Fitting a minibinder to an OB domain

The binder covers a patch of strands and loops where acidic side chains surround exposed valine, isoleucine and leucine, with tyrosines to one side. This surface belongs to the transport-associated OB type 2 domain-containing protein of Actinomycetes.

Target sequence: MEILRVVDPAQGIVSFRCEIGTATGRWKGSTPANEGFYDVEFEIPEEVQEWEEPAPGVPAISEIGEDVRVTGEVLGVGEEDDHVVELRTGTDILLIEIPDAGRRARLKPHDVISFRSPEIWLYPYQL

Starting binder, 86 residues: MKKFIRKYTYNGLTYEAYVEEKDGYVIFSFYIYDSNGKELASKVVLKVPKDESFTNKTYQKYKLEALRLALMIIKIVAKIIERLRR

All structures and effects on binding here are computed, not measured. Each step alters the working design, meaning the best binder so far, and only substitutions from a step with a predicted gain are kept. Residues with three-letter names belong to the target unless called the binder's.

What follows from changing tyrosine 10 to phenylalanine, glutamine 60 to tryptophan and lysine 75 to glutamate? The tyrosine grazes Thr91 and Ile93, the glutamine hydrogen-bonds to the backbone of Asp81 and His83, and the lysine forms salt bridges with Glu41 and Asp92. The result is a large predicted loss. The binder cannot be placed reliably; repulsion between the new glutamate and those acids is plausible, but no substitution can be singled out.

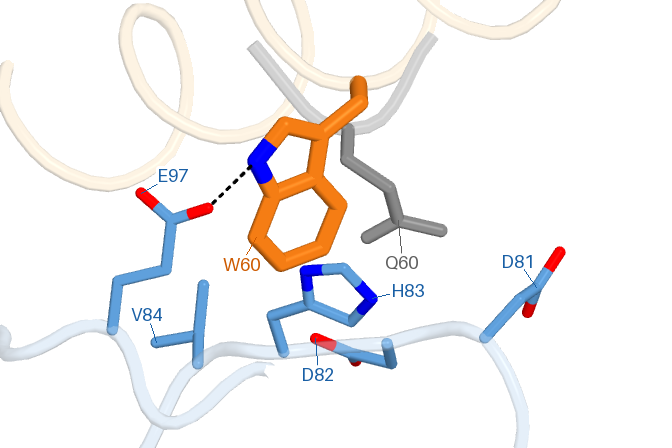
Glutamine 60 to tryptophan near Asp81 and His83, with the old side chain gray, the new one orange and target residues blue. Dashes in these pictures mark polar contacts in a single prediction; the text follows the consensus of the predictions, so the two can differ.

How about threonine 9 to glycine, arginine 68 to tryptophan and methionine 72 to tryptophan? The threonine has no lasting contact, the arginine pairs with Glu43 and touches Leu95, and the methionine lies against Glu41 and Tyr125. Predicted affinity falls. The tryptophans meet Glu41, Glu43, Tyr123 and Tyr125, but the binder's Lys63 loses its bridge to Asp82, suggesting that the bulky rings shift the helix.

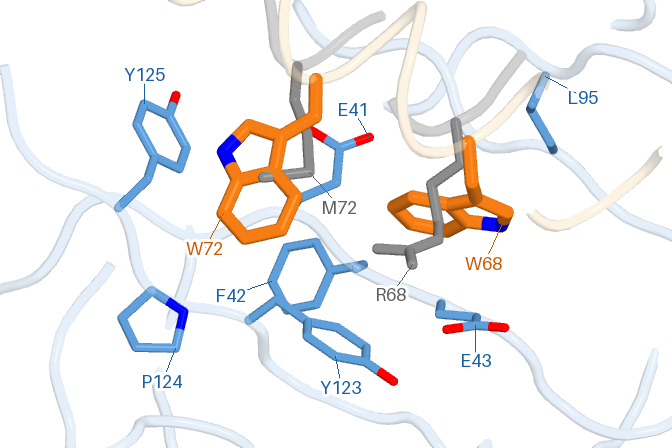
Arginine 68 and methionine 72 to tryptophan, with Glu41, Glu43, Tyr123 and Tyr125.

What if the step takes lysine 63 to arginine and leucine 64 to lysine? The original lysine pairs with Asp82, while the leucine rests on Val84 and Leu95. This variant is predicted to bind more tightly and becomes the working design. Arginine keeps the bridge and adds packing against Asp82, and the new lysine reaches Glu43 and the backbone of Ile44. Extra positive charge probably suits this acidic edge, though either substitution could contribute.

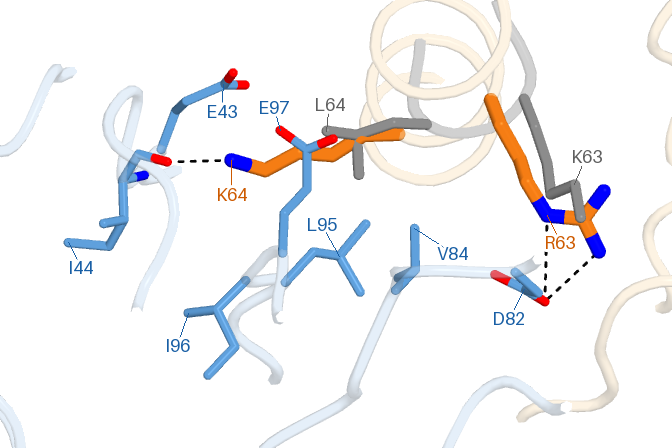
Lysine 63 to arginine and leucine 64 to lysine, with Glu43, Ile44 and Asp82.

What does tyrosine 8 to glutamine do? The tyrosine, on the binder's first strand, leans on Ile93. There is a predicted gain, and the substitution is kept. Glutamine hydrogen-bonds to Glu86, as the binder's Tyr15 now does too, so satisfying that carboxylate seems worth more than the ring's packing.

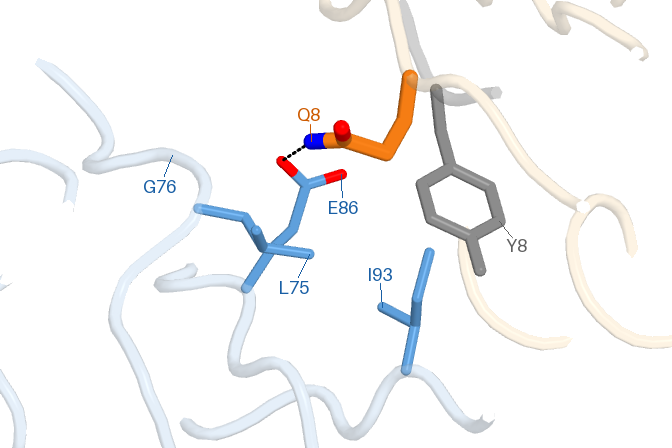
Tyrosine 8 to glutamine, with Glu86 and Ile93.

How does leucine 67 to isoleucine fare? This helix leucine sits against Val84. The variant is predicted to bind more weakly. Isoleucine touches both Val84 and Leu95, so the contacts do not explain the loss; branching next to the backbone may suit the helix less well.

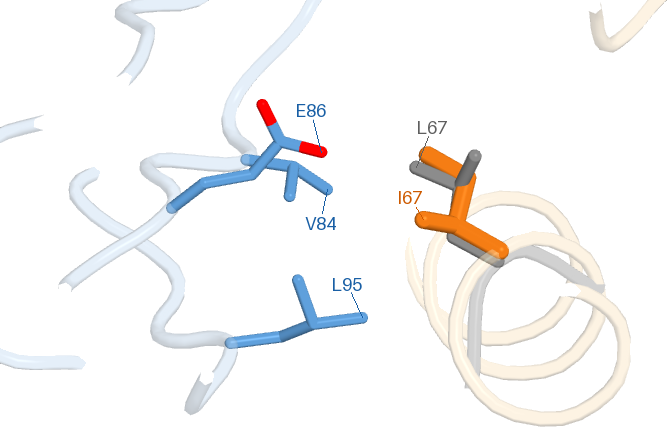
Leucine 67 to isoleucine, with Val84 and Leu95.

What comes of leucine 71 to phenylalanine with arginine 83 to tryptophan? The leucine nestles against Ile93 and Leu95, and the arginine, near the helix's end, touches Leu127. Predicted affinity falls. Phenylalanine trades Leu95 for Asp92, and tryptophan finds no stable partner. The larger ring at 71 may fit the hydrophobic patch poorly, although its effect is not isolated.

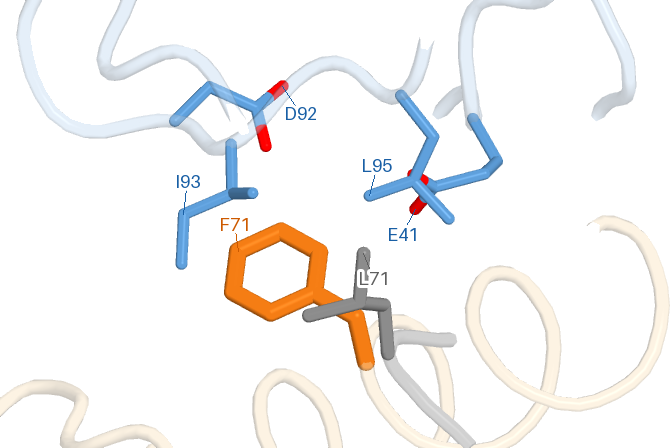
Leucine 71 to phenylalanine, with Asp92, Ile93 and Leu95.

And arginine 6 to tyrosine with lysine 79 to phenylalanine? From the first strand, the arginine bridges Asp82 and Glu86 and hydrogen-bonds to the Val84 backbone; the helix lysine pairs with Asp39 and touches Leu127. The step brings a predicted loss. Tyrosine hydrogen-bonds to Glu86 and phenylalanine retains Leu127, but neither can form a salt bridge, which is the likely cost.

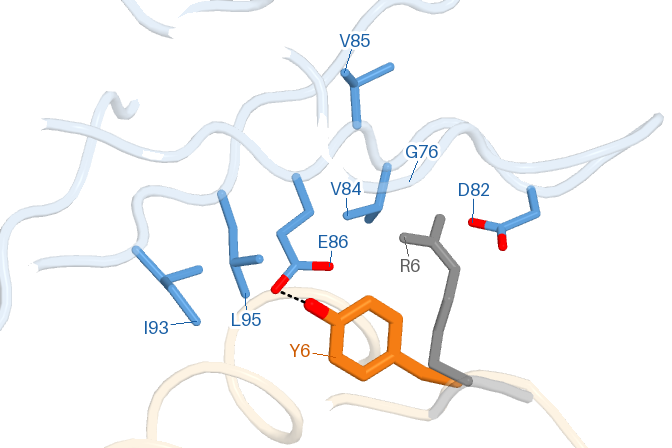
Arginine 6 to tyrosine, with Asp82, Val84 and Glu86.

What if glutamine 8, glutamine 60 and lysine 75 all go to asparagine? They engage, respectively, Glu86, the loop at Asp81 and His83, and the acids Glu41 and Asp92. Predicted affinity falls sharply. Position 8 keeps its hydrogen bond, 60 only skims the loop, and 75 exchanges its salt bridges for a hydrogen bond to Glu41. The binder's Lys64 also loses its bridge to Glu43, so reduced charge pairing is a probable cause.

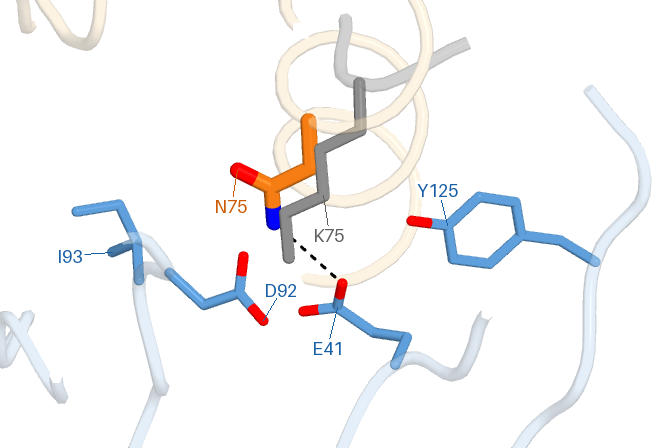
Lysine 75 to asparagine, with Glu41 and Asp92.

What happens with arginine 63 to glutamine and arginine 83 to tryptophan? The first pairs with Asp82 and the second lies on Leu127. Predicted affinity is about the same. Glutamine still hydrogen-bonds to Asp82, perhaps standing in for the bridge, and the contact that tryptophan gives up appears dispensable.

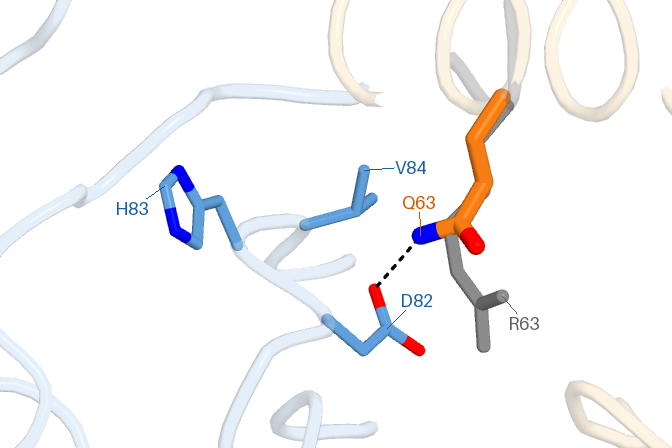
Arginine 63 to glutamine, beside Asp82.

What about glutamine 60 to asparagine alone? The glutamine hydrogen-bonds to the Asp81 backbone and rests against His83. Predicted binding hardly moves. Asparagine keeps the His83 contact, while the binder's Arg63 picks up the backbone bond, which may compensate.

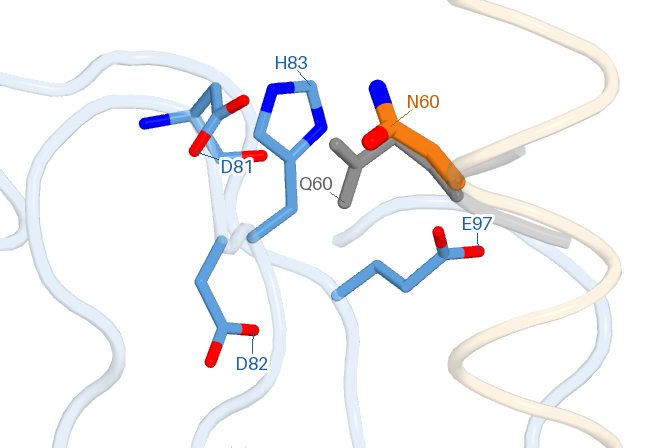
Glutamine 60 to asparagine, with Asp81, Asp82 and His83.

How do arginine 6 to leucine and arginine 83 to lysine fare together? The former holds Asp82, Val84 and Glu86, and the latter touches Leu127. The design is predicted to bind far more weakly. Leucine merely lies against Glu86, and lysine brushes Leu127. Since position 83 has seemed tolerant, the missing salt bridges and backbone bond at 6 are the likelier cause.

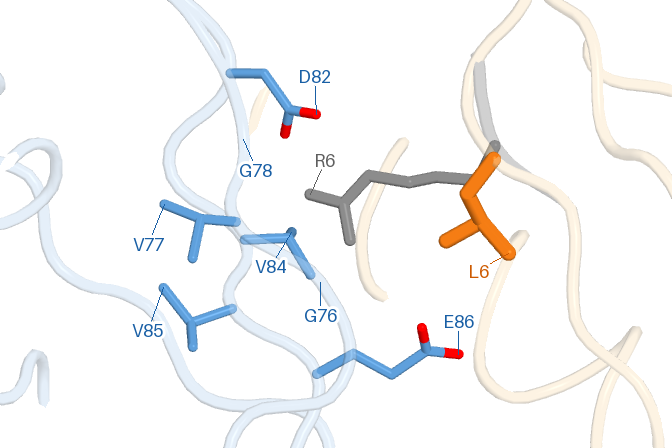
Arginine 6 to leucine, with Asp82, Val84 and Glu86.

What results from tyrosine 62 to alanine, arginine 68 to phenylalanine and methionine 72 to isoleucine? The tyrosine has no regular target partner, the arginine bridges Glu43 and touches Glu41 and Tyr123, and the methionine meets Glu41 and Tyr125. Predicted affinity rises, and all three enter the working design. Phenylalanine and isoleucine keep the same neighbours without the salt bridge, while alanine stays off the target. Less flexible side chains may cover this surface more economically, but the credit cannot be divided.

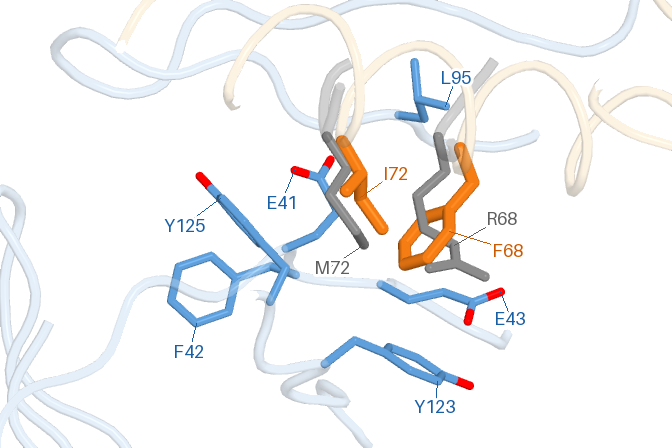
Arginine 68 to phenylalanine and methionine 72 to isoleucine, with Glu41, Glu43, Tyr123 and Tyr125.

What of isoleucine 80 to leucine with arginine 83 to tyrosine? Both originals touch Leu127, the isoleucine only faintly. There is no clear predicted change. Neither replacement keeps a steady contact, suggesting that this end of the helix contributes little.

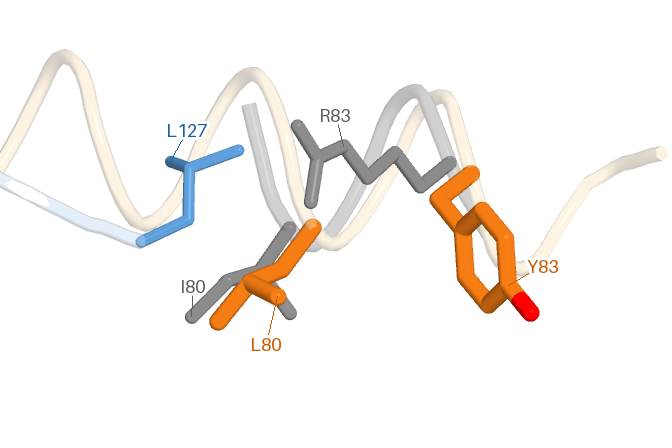
Isoleucine 80 to leucine and arginine 83 to tyrosine, near Leu127.

What is the effect of lysine 79 to leucine? The lysine pairs with Asp39 and lies along Leu127. Predicted affinity holds roughly level. Leucine only grazes Asp39, Tyr125 and Leu127, so this bridge looks optional, though new packing by the binder's Lys75 and Ile80 may offset its loss.

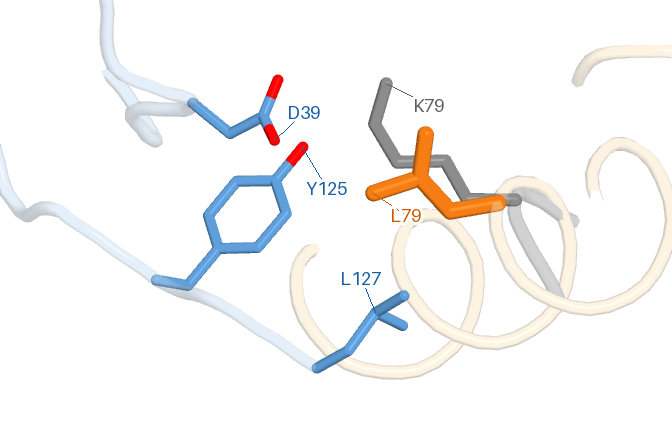
Lysine 79 to leucine, with Asp39, Tyr125 and Leu127.

Where do glutamine 8 to serine and phenylalanine 68 to asparagine lead? The glutamine touches Leu75 and hydrogen-bonds to Glu86, while the ring covers Glu41, Glu43 and Tyr123. The predicted loss is large. Serine preserves the hydrogen bond without the packing, and asparagine leaves the ring's partners for Leu95. Both smaller residues probably bury less surface.

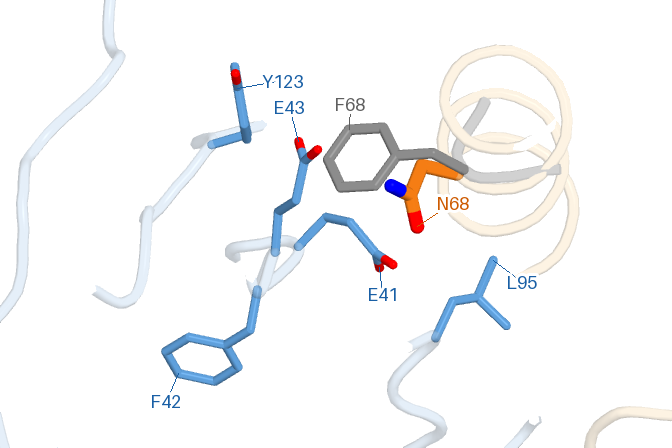
Phenylalanine 68 to asparagine, with Glu41, Glu43, Leu95 and Tyr123.

How does the design respond to leucine 71 to tyrosine? The leucine sits on Ile93 and Leu95. Predicted affinity falls steeply. Tyrosine keeps both contacts and adds a hydrogen bond to Glu86, so the contacts alone offer no explanation. Together with the phenylalanine result, this suggests too little room for an aromatic ring.

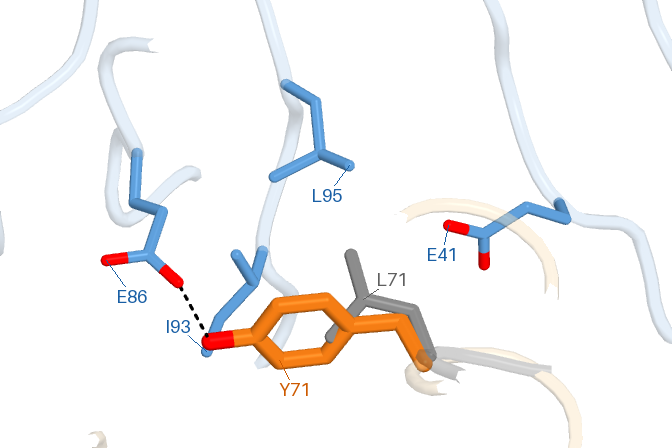
Leucine 71 to tyrosine, with Glu86, Ile93 and Leu95.

What if phenylalanine 30 to leucine accompanies glutamine 60 to asparagine? The phenylalanine, on the third strand, has no lasting target contact; the glutamine meets Asp81 and His83. The pair gives a predicted gain and is carried forward. Leucine stays off the target, asparagine skims the loop, and the binder's Arg63 again bonds to the Asp81 backbone. Asparagine alone made little difference in an earlier design, so leucine may help through the binder's internal packing, but the contacts do not settle this.

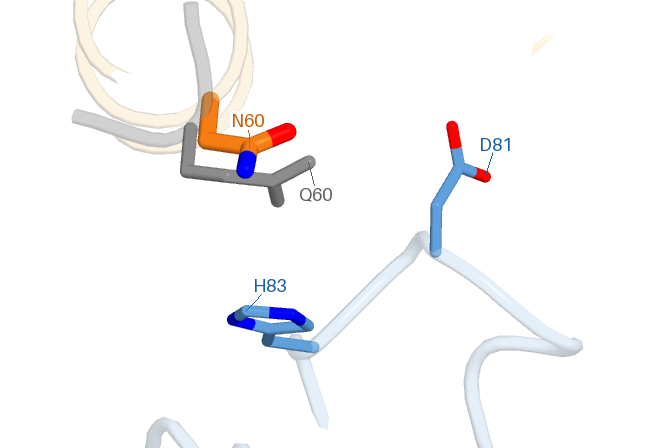
Glutamine 60 to asparagine, with Asp81 and His83.

What do threonine 9 to glutamate, lysine 57 to arginine and isoleucine 73 to valine do? The threonine brushes Ile93, and the two helix residues have no steady target partner. Predicted binding is essentially unchanged. So are the contacts, presumably because these positions lie largely outside the interface.

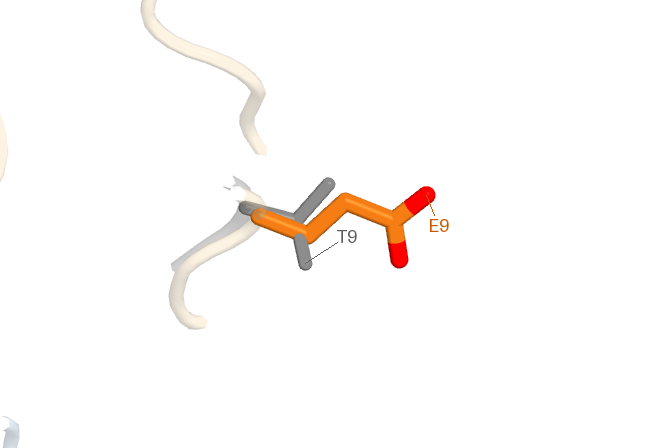
Threonine 9 to glutamate, with no target residue near enough to show.

The best design overall is the one completed by phenylalanine 30 to leucine and glutamine 60 to asparagine. This binder also carries Gln8, Ala62, Arg63, Lys64, Phe68 and Ile72. Its interface is confidently modelled, and it is predicted to bind far more tightly than the start.

Final sequence: MKKFIRKQTYNGLTYEAYVEEKDGYVIFSLYIYDSNGKELASKVVLKVPKDESFTNKTYNKARKEALFLALIIIKIVAKIIERLRR

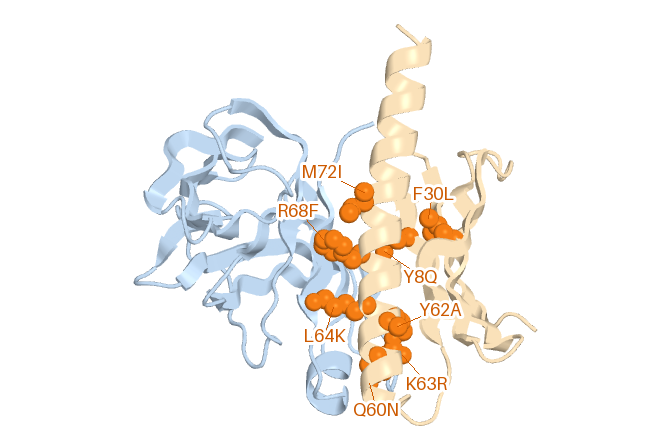
The final complex, with the target pale blue, the binder pale orange and side chains that differ from the start as orange spheres.

What does this target want from a binder? The predictions favor a snug hydrophobic centre bordered by positive charges and hydrogen-bond donors. At the centre, the binder's Leu67 and Leu71 cover Val84, Ile93 and Leu95, while its Phe68 and Ile72 lie across Glu41, Glu43, Tyr123 and Tyr125. Around them, the favored binder residues are arginine at 6 for Asp82 and Glu86, glutamine at 8 for Glu86, a donor at 63 for Asp82, lysine at 64 for Glu43 and Glu97, and lysine at 75 for Glu41 and Asp92. Binder positions 79, 80 and 83 appear more forgiving.

With the caution that many substitutions come in groups, the predictions argue against removing the positive charge at binder positions 6 or 75, and against isoleucine at 67, aromatic rings at 71, paired tryptophans at 68 and 72, and small polar residues at 8 and 68 together.